Edits to a nanobody against a NIPSNAP domain-containing protein

The target was a NIPSNAP domain-containing protein from Paenibacillus larvae.

Target sequence: MYKVFIEYKILEEFCEHYMDFMKIQTEKHGITWMEGTDQPLLFVELWDNVSLEEFETMKKERKAPSHPEWGKLEGWVKGGLSKLHIWHFKVL

Starting nanobody, numbered sequentially along the chain: QVQLVESGGALVQPGGSLRLSCAASGFTSKIAYIRWYRQAPGKEREWVAGMVVVDGRKSYEDSVKGRFTISRDDARNTVYLQMNSLKPEDTAVYYCNVLTRKDYWGQGTQVTVSS

Structure prediction before any mutation:
């Protein structure tokens, strides 16, 4: 079983914009969406059952300002999509 | 009422230049991201360029890098797309897009590159 872990910080002035967007995305994709308890505005996404091939596609899409939905994060993430961190993990 | 009005589209020869303008008014929420899109007949709308407002970072679609420049005049609340070295494949309707909590779109301006 494989999971994807995605981590980034959101600019405070756009937190409401980001949260409105993510409420839709989490329901649509079944994302486990979390905020740091000791690090406000640090957000984590956990995605289930993502193959390595699906991950490589996902990584490209999540880093692309051109993506019609996820590209919006370029404006909300502190430092832009280059500061969005994404990893693929095997569950032991 | 939010309004985005594009202007500056024209017929130009290959190798020519144009500057598109997008006048923005009526925004009450902070603008996060400003983009230009284009749509050729029978094609899907495609992203061309973007500028992140908070830090001024700019990004471009590969086929326009080095030829197009996105910019903003805060005093005039206007966004620009400078297009140099125009090619026939740049022919399209160009749309301004502003992201706040949602996307706002202009009506578009026609650019035609033909001899």
């Amino acid at each position: 079983m494989y999971k994807v872990f995605i981590e980034y910080k959101i600019l405070e002035e756009f937190c409401e914009h980001y949260m409105d967007f993510m409420k839709i995305q989490t329901e649509k994709h079944g994302i486990t969406w979390m905020e740091g308890t000791d690090q406000p505005l640090l957000f984590v996404e956990l995605w289930d059952n993502v193959s390595l091939e699906e991950f490589e596609t996902m990584k490209k899409e999540r880093k692309a300002p051109s993506h019609p939905e996820w590209g919006k994060l370029e404006g909300w993430v502190k430092g832009g999509l280059s500061k969005l961190h994404i990893w693929h993990f095997k569950v032991l | 009422q939010v309004q985005l009005v594009e202007s500056g589209g024209a017929l130009v020869q290959p190798g020519g230049s144009l500057r598109l303008s997008c006048a923005a008014s009526g925004f009450t929420s902070k603008i996060a991201y400003i983009r230009w899109y284009r749509q050729a007949p029978g094609k899907e709308r495609e992203w061309v360029a973007g500028m992140v407002v908070v830090d001024g970072r700019k990004s471009y679609e590969d086929s326009v890098k080095g030829r197009f420049t996105i910019s903003r005049d805060d005093a005039r609340n206007t966004v620009y797309l400078q297009m140099n070295s125009l090619k026939p494949e740049d022919t399209a309707v160009y749309y301004c897009n502003v992201l706040t909590r949602k996307d706002y779109w202009g009506q578009g301006t026609q650019v035609t590159v033909s001899s």

All structures and binding effects here, however plausible, were computed rather than measured.

The S29D edit was predicted to be favorable for binding. In the binder's CDR1, S29 had made no lasting contact, whereas D29 hydrogen-bonded to target H17. The carboxylate probably suited the histidine ring better than the shorter serine did, although binder R101 lost its packing against target E16. This variant became the running best.

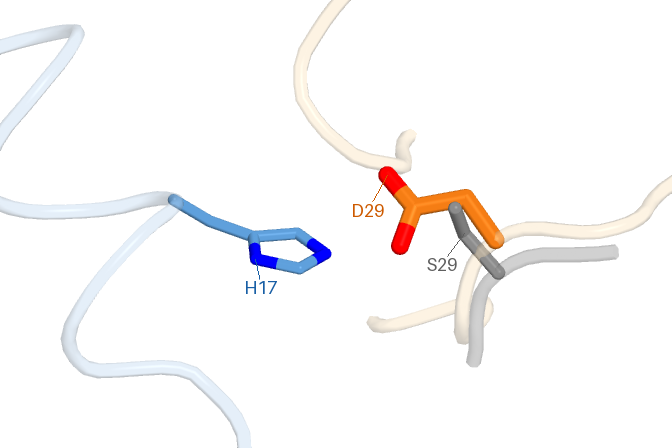
S29D beside target H17, with the old side chain in gray, the new one in orange and target residues in blue. In every panel, a dashed line is a polar contact in that particular model; only those that persist from model to model count as bonds in the text.

A32L+L99Y was a large predicted regression from the running best. Binder A32 in CDR1 had rested against target F14 and G75, and L99 in CDR3 against target K72 and W76. The variant could not be placed reliably on the target. Both edits added bulk at existing contacts, so crowding was plausible, but neither could be blamed individually.

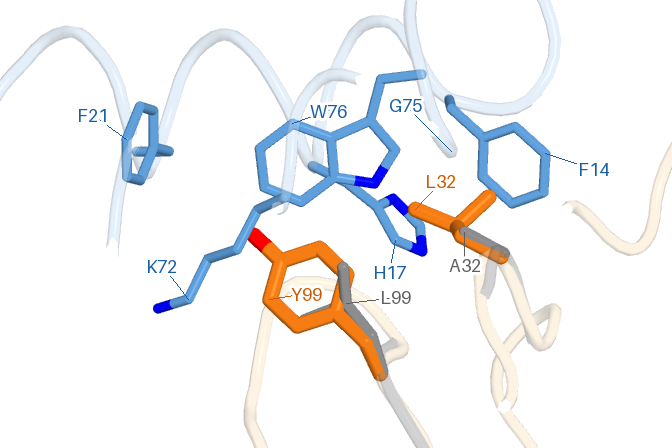
A32L+L99Y laid onto the earlier design's pose, near target F14, H17, F21, K72, G75 and W76.

The I34F+T100S variant was predicted to be a better binder than the running best. Binder position 34 in CDR1 had no stable target contact with either side chain. In CDR3, T100 had only grazed target H17 and W76, while S100 made a backbone hydrogen bond with H17; the bond from binder D29 to H17 disappeared. Either that exchange or an indirect effect of F34 on the loop could have helped. Both edits were carried forward.

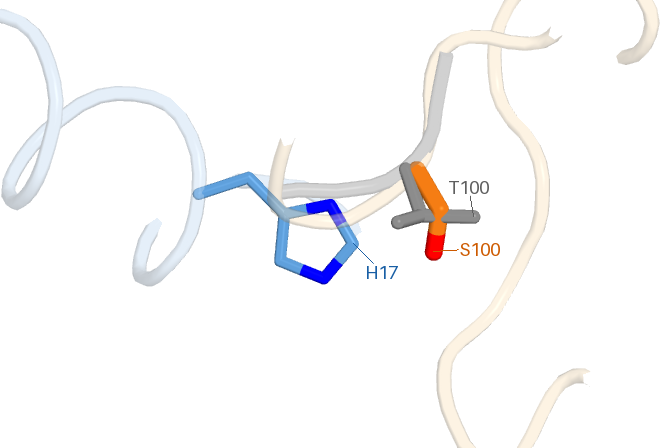
T100S beside target H17.

Compared with the running best, the binder carrying R35K+R101L showed a large loss of predicted affinity. Binder R35 had only brushed target K72, but R101 in CDR3 had formed salt bridges with target E16 and D20 and lain against H17. No dependable binding arrangement emerged. Leucine could not pair with those acids, a likely cost, although R35K may also have contributed.

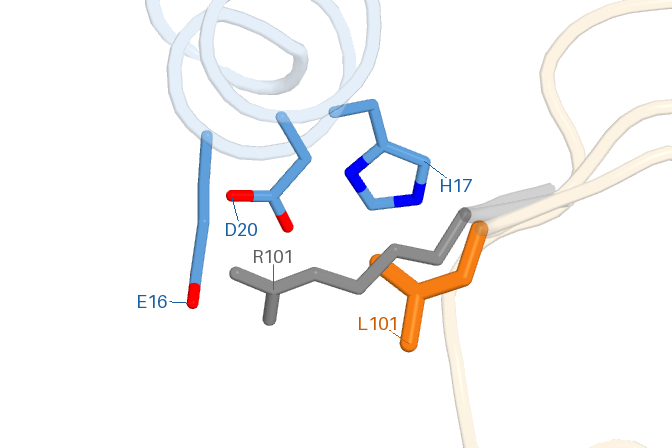
R101L near target E16, H17 and D20.

With K30D+S59L, predicted binding weakened. Binder K30 in CDR1 had leaned against target E13 and F14; D30 kept F14 and made a backbone hydrogen bond with H17, but lost E13, perhaps through repulsion between like charges. In CDR2, L59 packed against target P65 and E74, where serine had scarcely reached P65. Elsewhere, binder V52 lost contact with target G75, and binder R57 and S100 lost backbone hydrogen bonds with target E74 and H17, respectively. The added contacts apparently did not offset these losses.

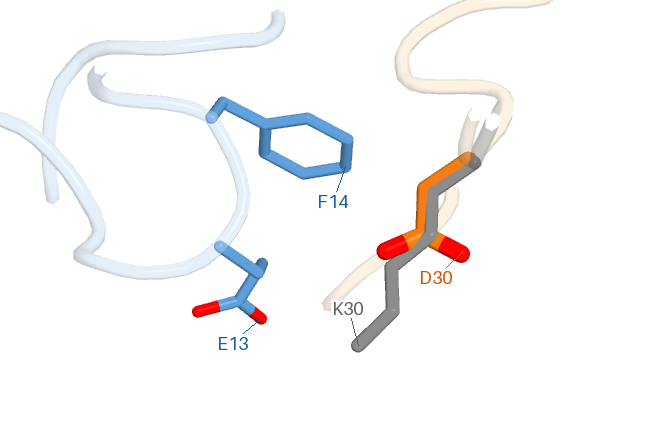
K30D near target E13 and F14.

A32V was predicted to be strongly unfavorable for binding. Where the binder's alanine had fitted against target F14 and G75, valine left the complex without a reliable model. This single edit suggested that the space was too tight for even a small branched side chain.

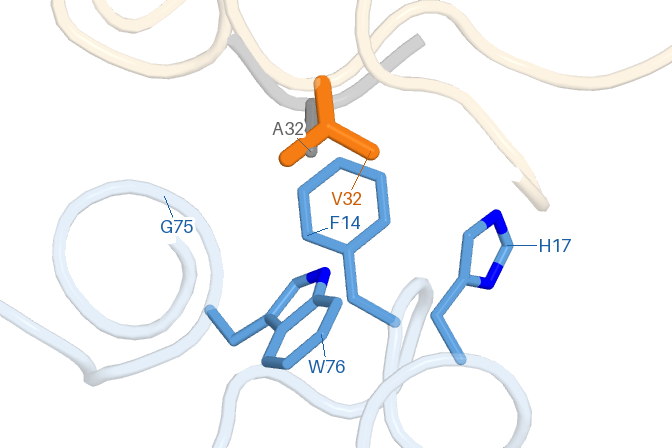
A32V among target F14, H17, G75 and W76.

L99N marked a steep computed regression from the running best. Like leucine, the binder's asparagine lay against target K72 and W76, and it added a hydrogen bond to W76. Binder K30 also gained a backbone hydrogen bond with target H17, but S100 lost its own, and binder Y33 and W47 lost their packing against target G75 and P65, respectively. The tryptophan ring and lysine's hydrocarbon stem probably favored a nonpolar partner, despite the new bonds.

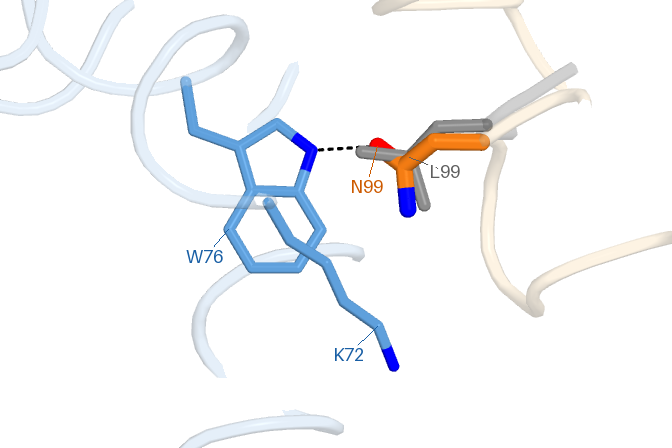
L99N beside target K72 and W76.

The V53T variant was predicted to be about as good a binder as the running best. Neither side chain at this CDR2 position held a contact with the target, which probably explained the tolerance for a hydroxyl. Binder D29 gained packing against target H17, but the edit was not kept.

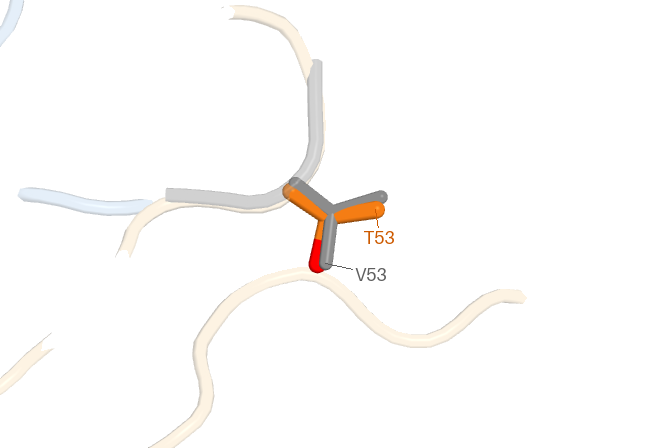
V53T, with no target residue close enough to be drawn.

Relative to the running best, the binder carrying D29H+F34I showed a sharp drop in predicted affinity. Binder position 29 only skimmed target H17 before and after, and position 34 remained without a lasting contact. Binder R57 and S100 lost their backbone hydrogen bonds with target E74 and H17, while K30 gained one with H17. The edited residues' own contacts did not explain the drop; a change in CDR1 shape was possible.

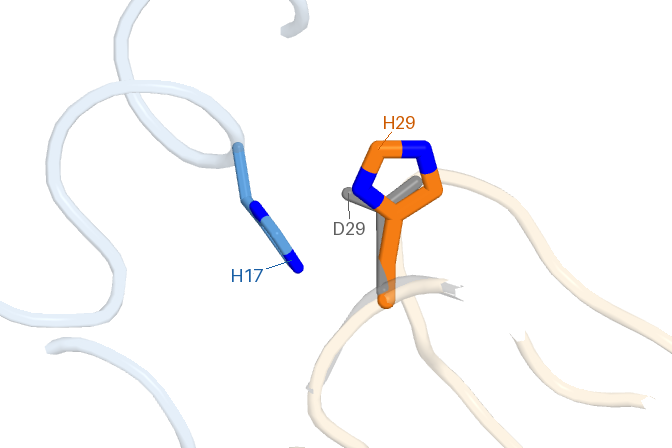
D29H near target H17.

With V52Y+R57V, modelled binding weakened severely. In the binder's CDR2, V52 had sat against target E74 and G75, and R57 had held E74 through both a salt bridge and a hydrogen bond to its backbone. The variant found no convincing placement. Tyrosine may have been too large, and valine could not replace the charge pair, but the two effects were not separated.

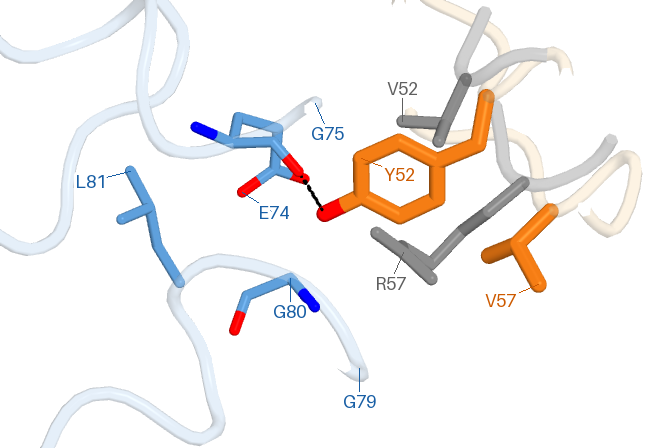
V52Y+R57V near target E74, G75, G79, G80 and L81.

R35K+V54I had a strongly unfavorable predicted effect on binding. Binder I54 in CDR2 retained valine's hydrophobic contact with target L11. Binder K35 lost arginine's faint touch on target K72, and binder Y33 no longer packed against target G75. These small shifts did not account for so large a decline from two conservative edits.

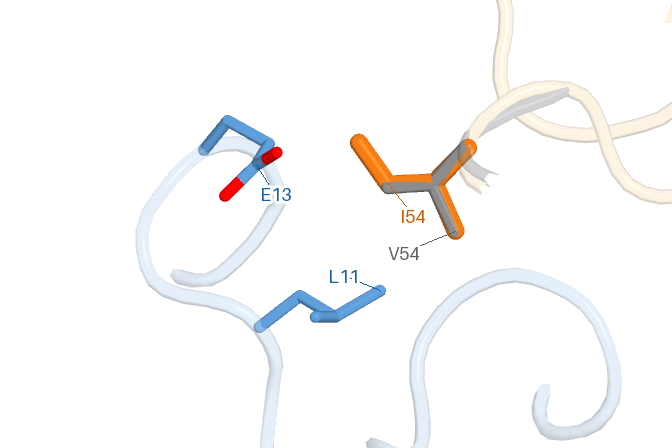
V54I near target L11 and E13.

A32F fell far behind the running best in predicted binding. An aromatic ring replaced the binder's methyl group beside target F14 and G75, and no trustworthy complex resulted. As with valine, the likely cause was a lack of room.

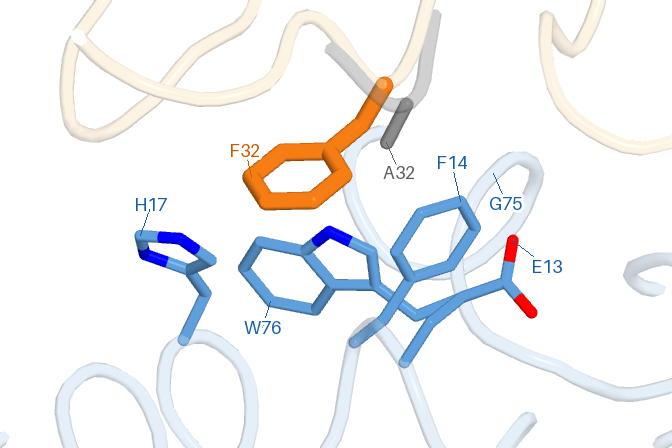
A32F among target E13, F14, H17, G75 and W76.

The R101K variant was predicted to be a much worse binder than the running best. The binder's lysine kept the salt bridge with target E16 and the packing against H17, and added a backbone hydrogen bond with H17, but it lost the salt bridge with D20. Positive charge alone seemed insufficient: arginine's longer reach and broad guanidinium group probably let it engage both acids on this helix.

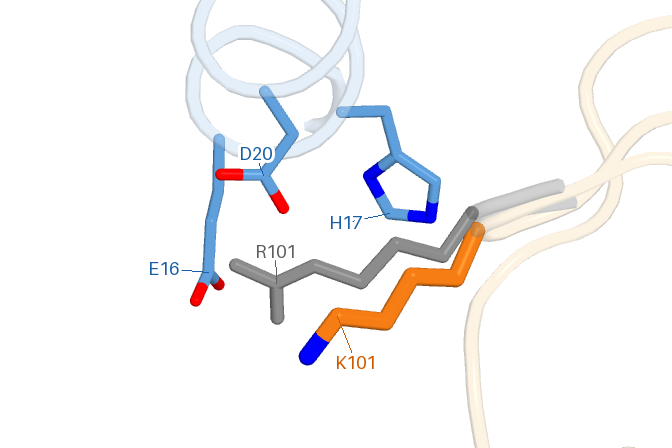
R101K near target E16, H17 and D20.

Against the running best, the binder carrying S100F showed a large loss of computed affinity. Binder S100 had made a backbone hydrogen bond with target H17, whereas the phenylalanine variant could not be positioned with confidence. Serine and threonine had both been accommodated, so the ring was probably too bulky.

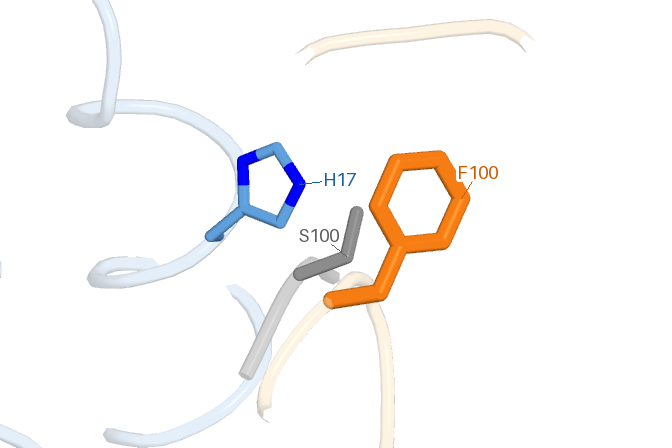
S100F beside target H17.

With R101P, predicted binding deteriorated sharply. The edit removed the binder arginine that had bridged target E16 and D20 and rested against H17, and the resulting placement was uncertain. Proline offered no charge and may also have distorted the CDR3 backbone.

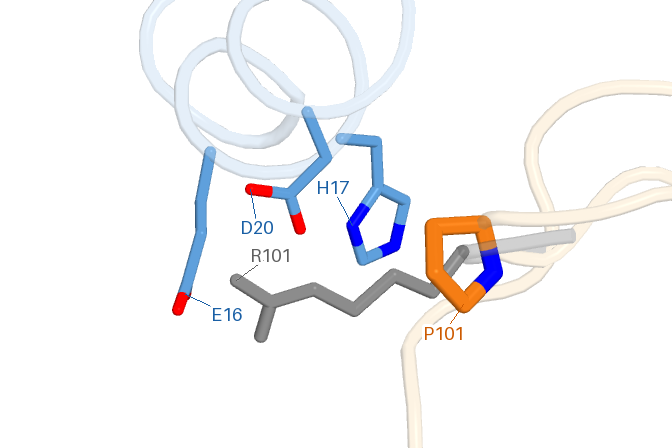
R101P near target E16, H17 and D20.

Y33Q+S100T was predicted to be favorable for binding. Binder Y33 in CDR1 had lain against target E74 and G75; Q33 kept the G75 contact and hydrogen-bonded to the backbone of target G71 and K72. The restored T100 gave up serine's backbone bond with target H17 and only brushed H17 and W76. Binder K30 gained a backbone hydrogen bond with H17 and S59 gained packing against target P65, while binder A32 and L99 lost packing against target G75 and W76, respectively. Glutamine's slender amide plausibly suited the accessible helix backbone, though it was not tested alone. The variant became the running best.

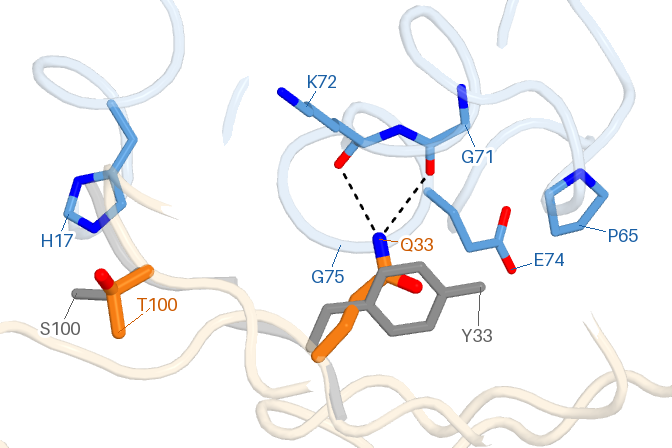
Y33Q+S100T near target H17, P65, G71, K72, E74 and G75.

K30M+I31M was a major predicted regression from the running best. Binder M30 preserved lysine's packing against target E13 and F14 and its backbone hydrogen bond with H17, and position 31 still only grazed F14. The unchanged contacts left the result unexplained, although losing a positive charge near E13 may have mattered.

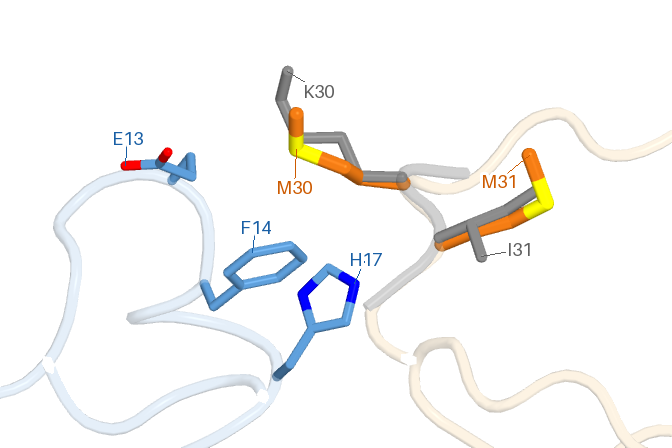
K30M+I31M near target E13, F14 and H17.

The V52H+R101Y variant was expected to be a far worse binder than the running best. It put a larger, polar ring where binder V52 had met target E74 and G75, and an uncharged ring where binder R101 had paired with target E16 and D20. No reliable binding mode was found. This fitted the other losses on replacing R101, though H52 could have shared responsibility.

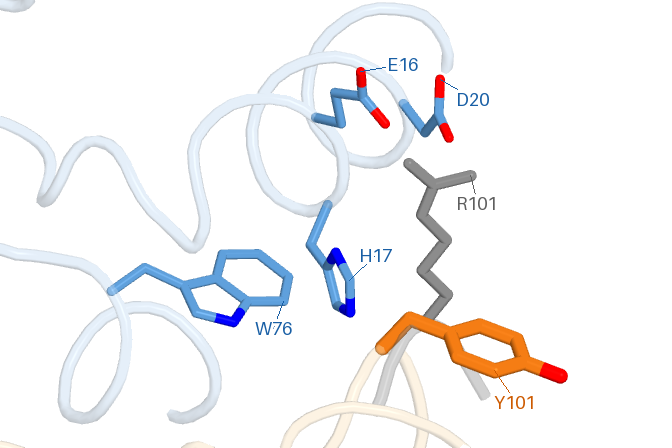
R101Y near target E16, H17, D20 and W76.

In comparison to the running best, the binder carrying K30Y+Q33R showed a steep loss of predicted affinity. Binder K30 had contacted target E13, F14 and H17, and Q33 had bonded to the backbone of target G71 and K72 beside G75. The new complex was too uncertain to assign contacts. Tyrosine removed the charge near E13 and arginine introduced one near K72, either of which could have hurt.

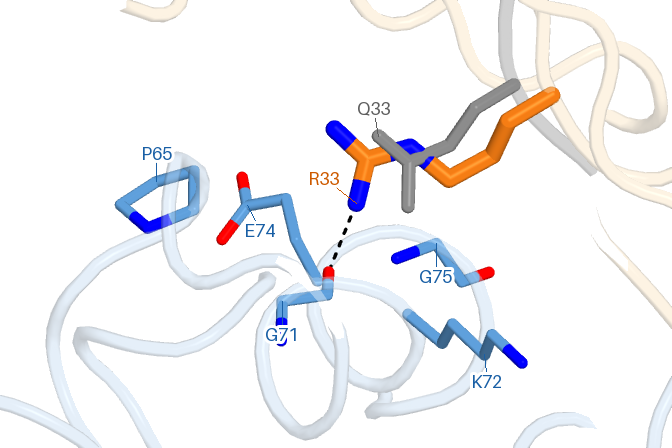
Q33R near target P65, G71, K72, E74 and G75.

The best design overall carried S29D+Y33Q+I34F, with position 100 back at its original threonine. It was predicted to bind far better than the starting nanobody, and its interface was modelled with confidence.

Final sequence: QVQLVESGGALVQPGGSLRLSCAASGFTDKIAQFRWYRQAPGKEREWVAGMVVVDGRKSYEDSVKGRFTISRDDARNTVYLQMNSLKPEDTAVYYCNVLTRKDYWGQGTQVTVSS

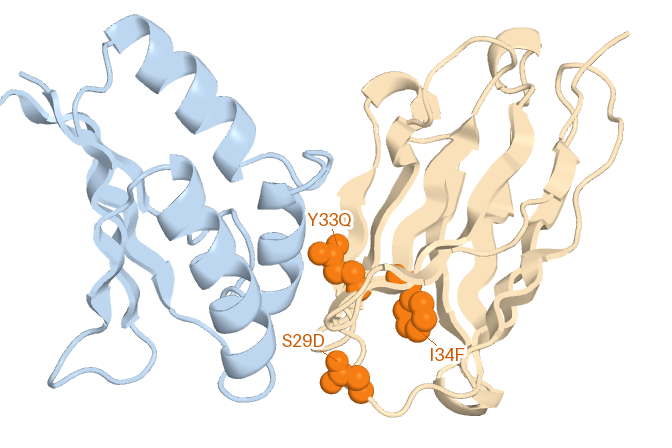
The whole final complex, with the target in pale blue, the binder in pale orange and side chains that differ from the start as orange spheres.

Overall, the predictions favored a binder that paired charges with two target helices and fitted closely between them. On one helix, target E16 and D20 called for arginine at binder position 101, and H17 took hydrogen bonds from binder D29 and K30. On the other, binder R57 paired with target E74, binder D103 paired with target K72, and binder Q33 bonded to the backbone of G71 and K72. Packing came from binder K30 and A32 at target F14, V52 at E74 and G75, V54 at L11, L99 at K72, and framework W47 at P65 and S66, with S59 also meeting P65. The best design also had phenylalanine at binder position 34, which made no lasting contact and whose benefit was never isolated.

The predictions favored keeping alanine at binder position 32, nonpolar leucine at 99 and a small residue at 100. They argued against added bulk at 32 or 100 and against replacing R101, even with lysine. Replacing K30, R35, V52 or R57 also fared poorly, though only in combined edits. An extra hydrogen bond was no guarantee of better predicted binding when a salt bridge or nonpolar packing was given up for it.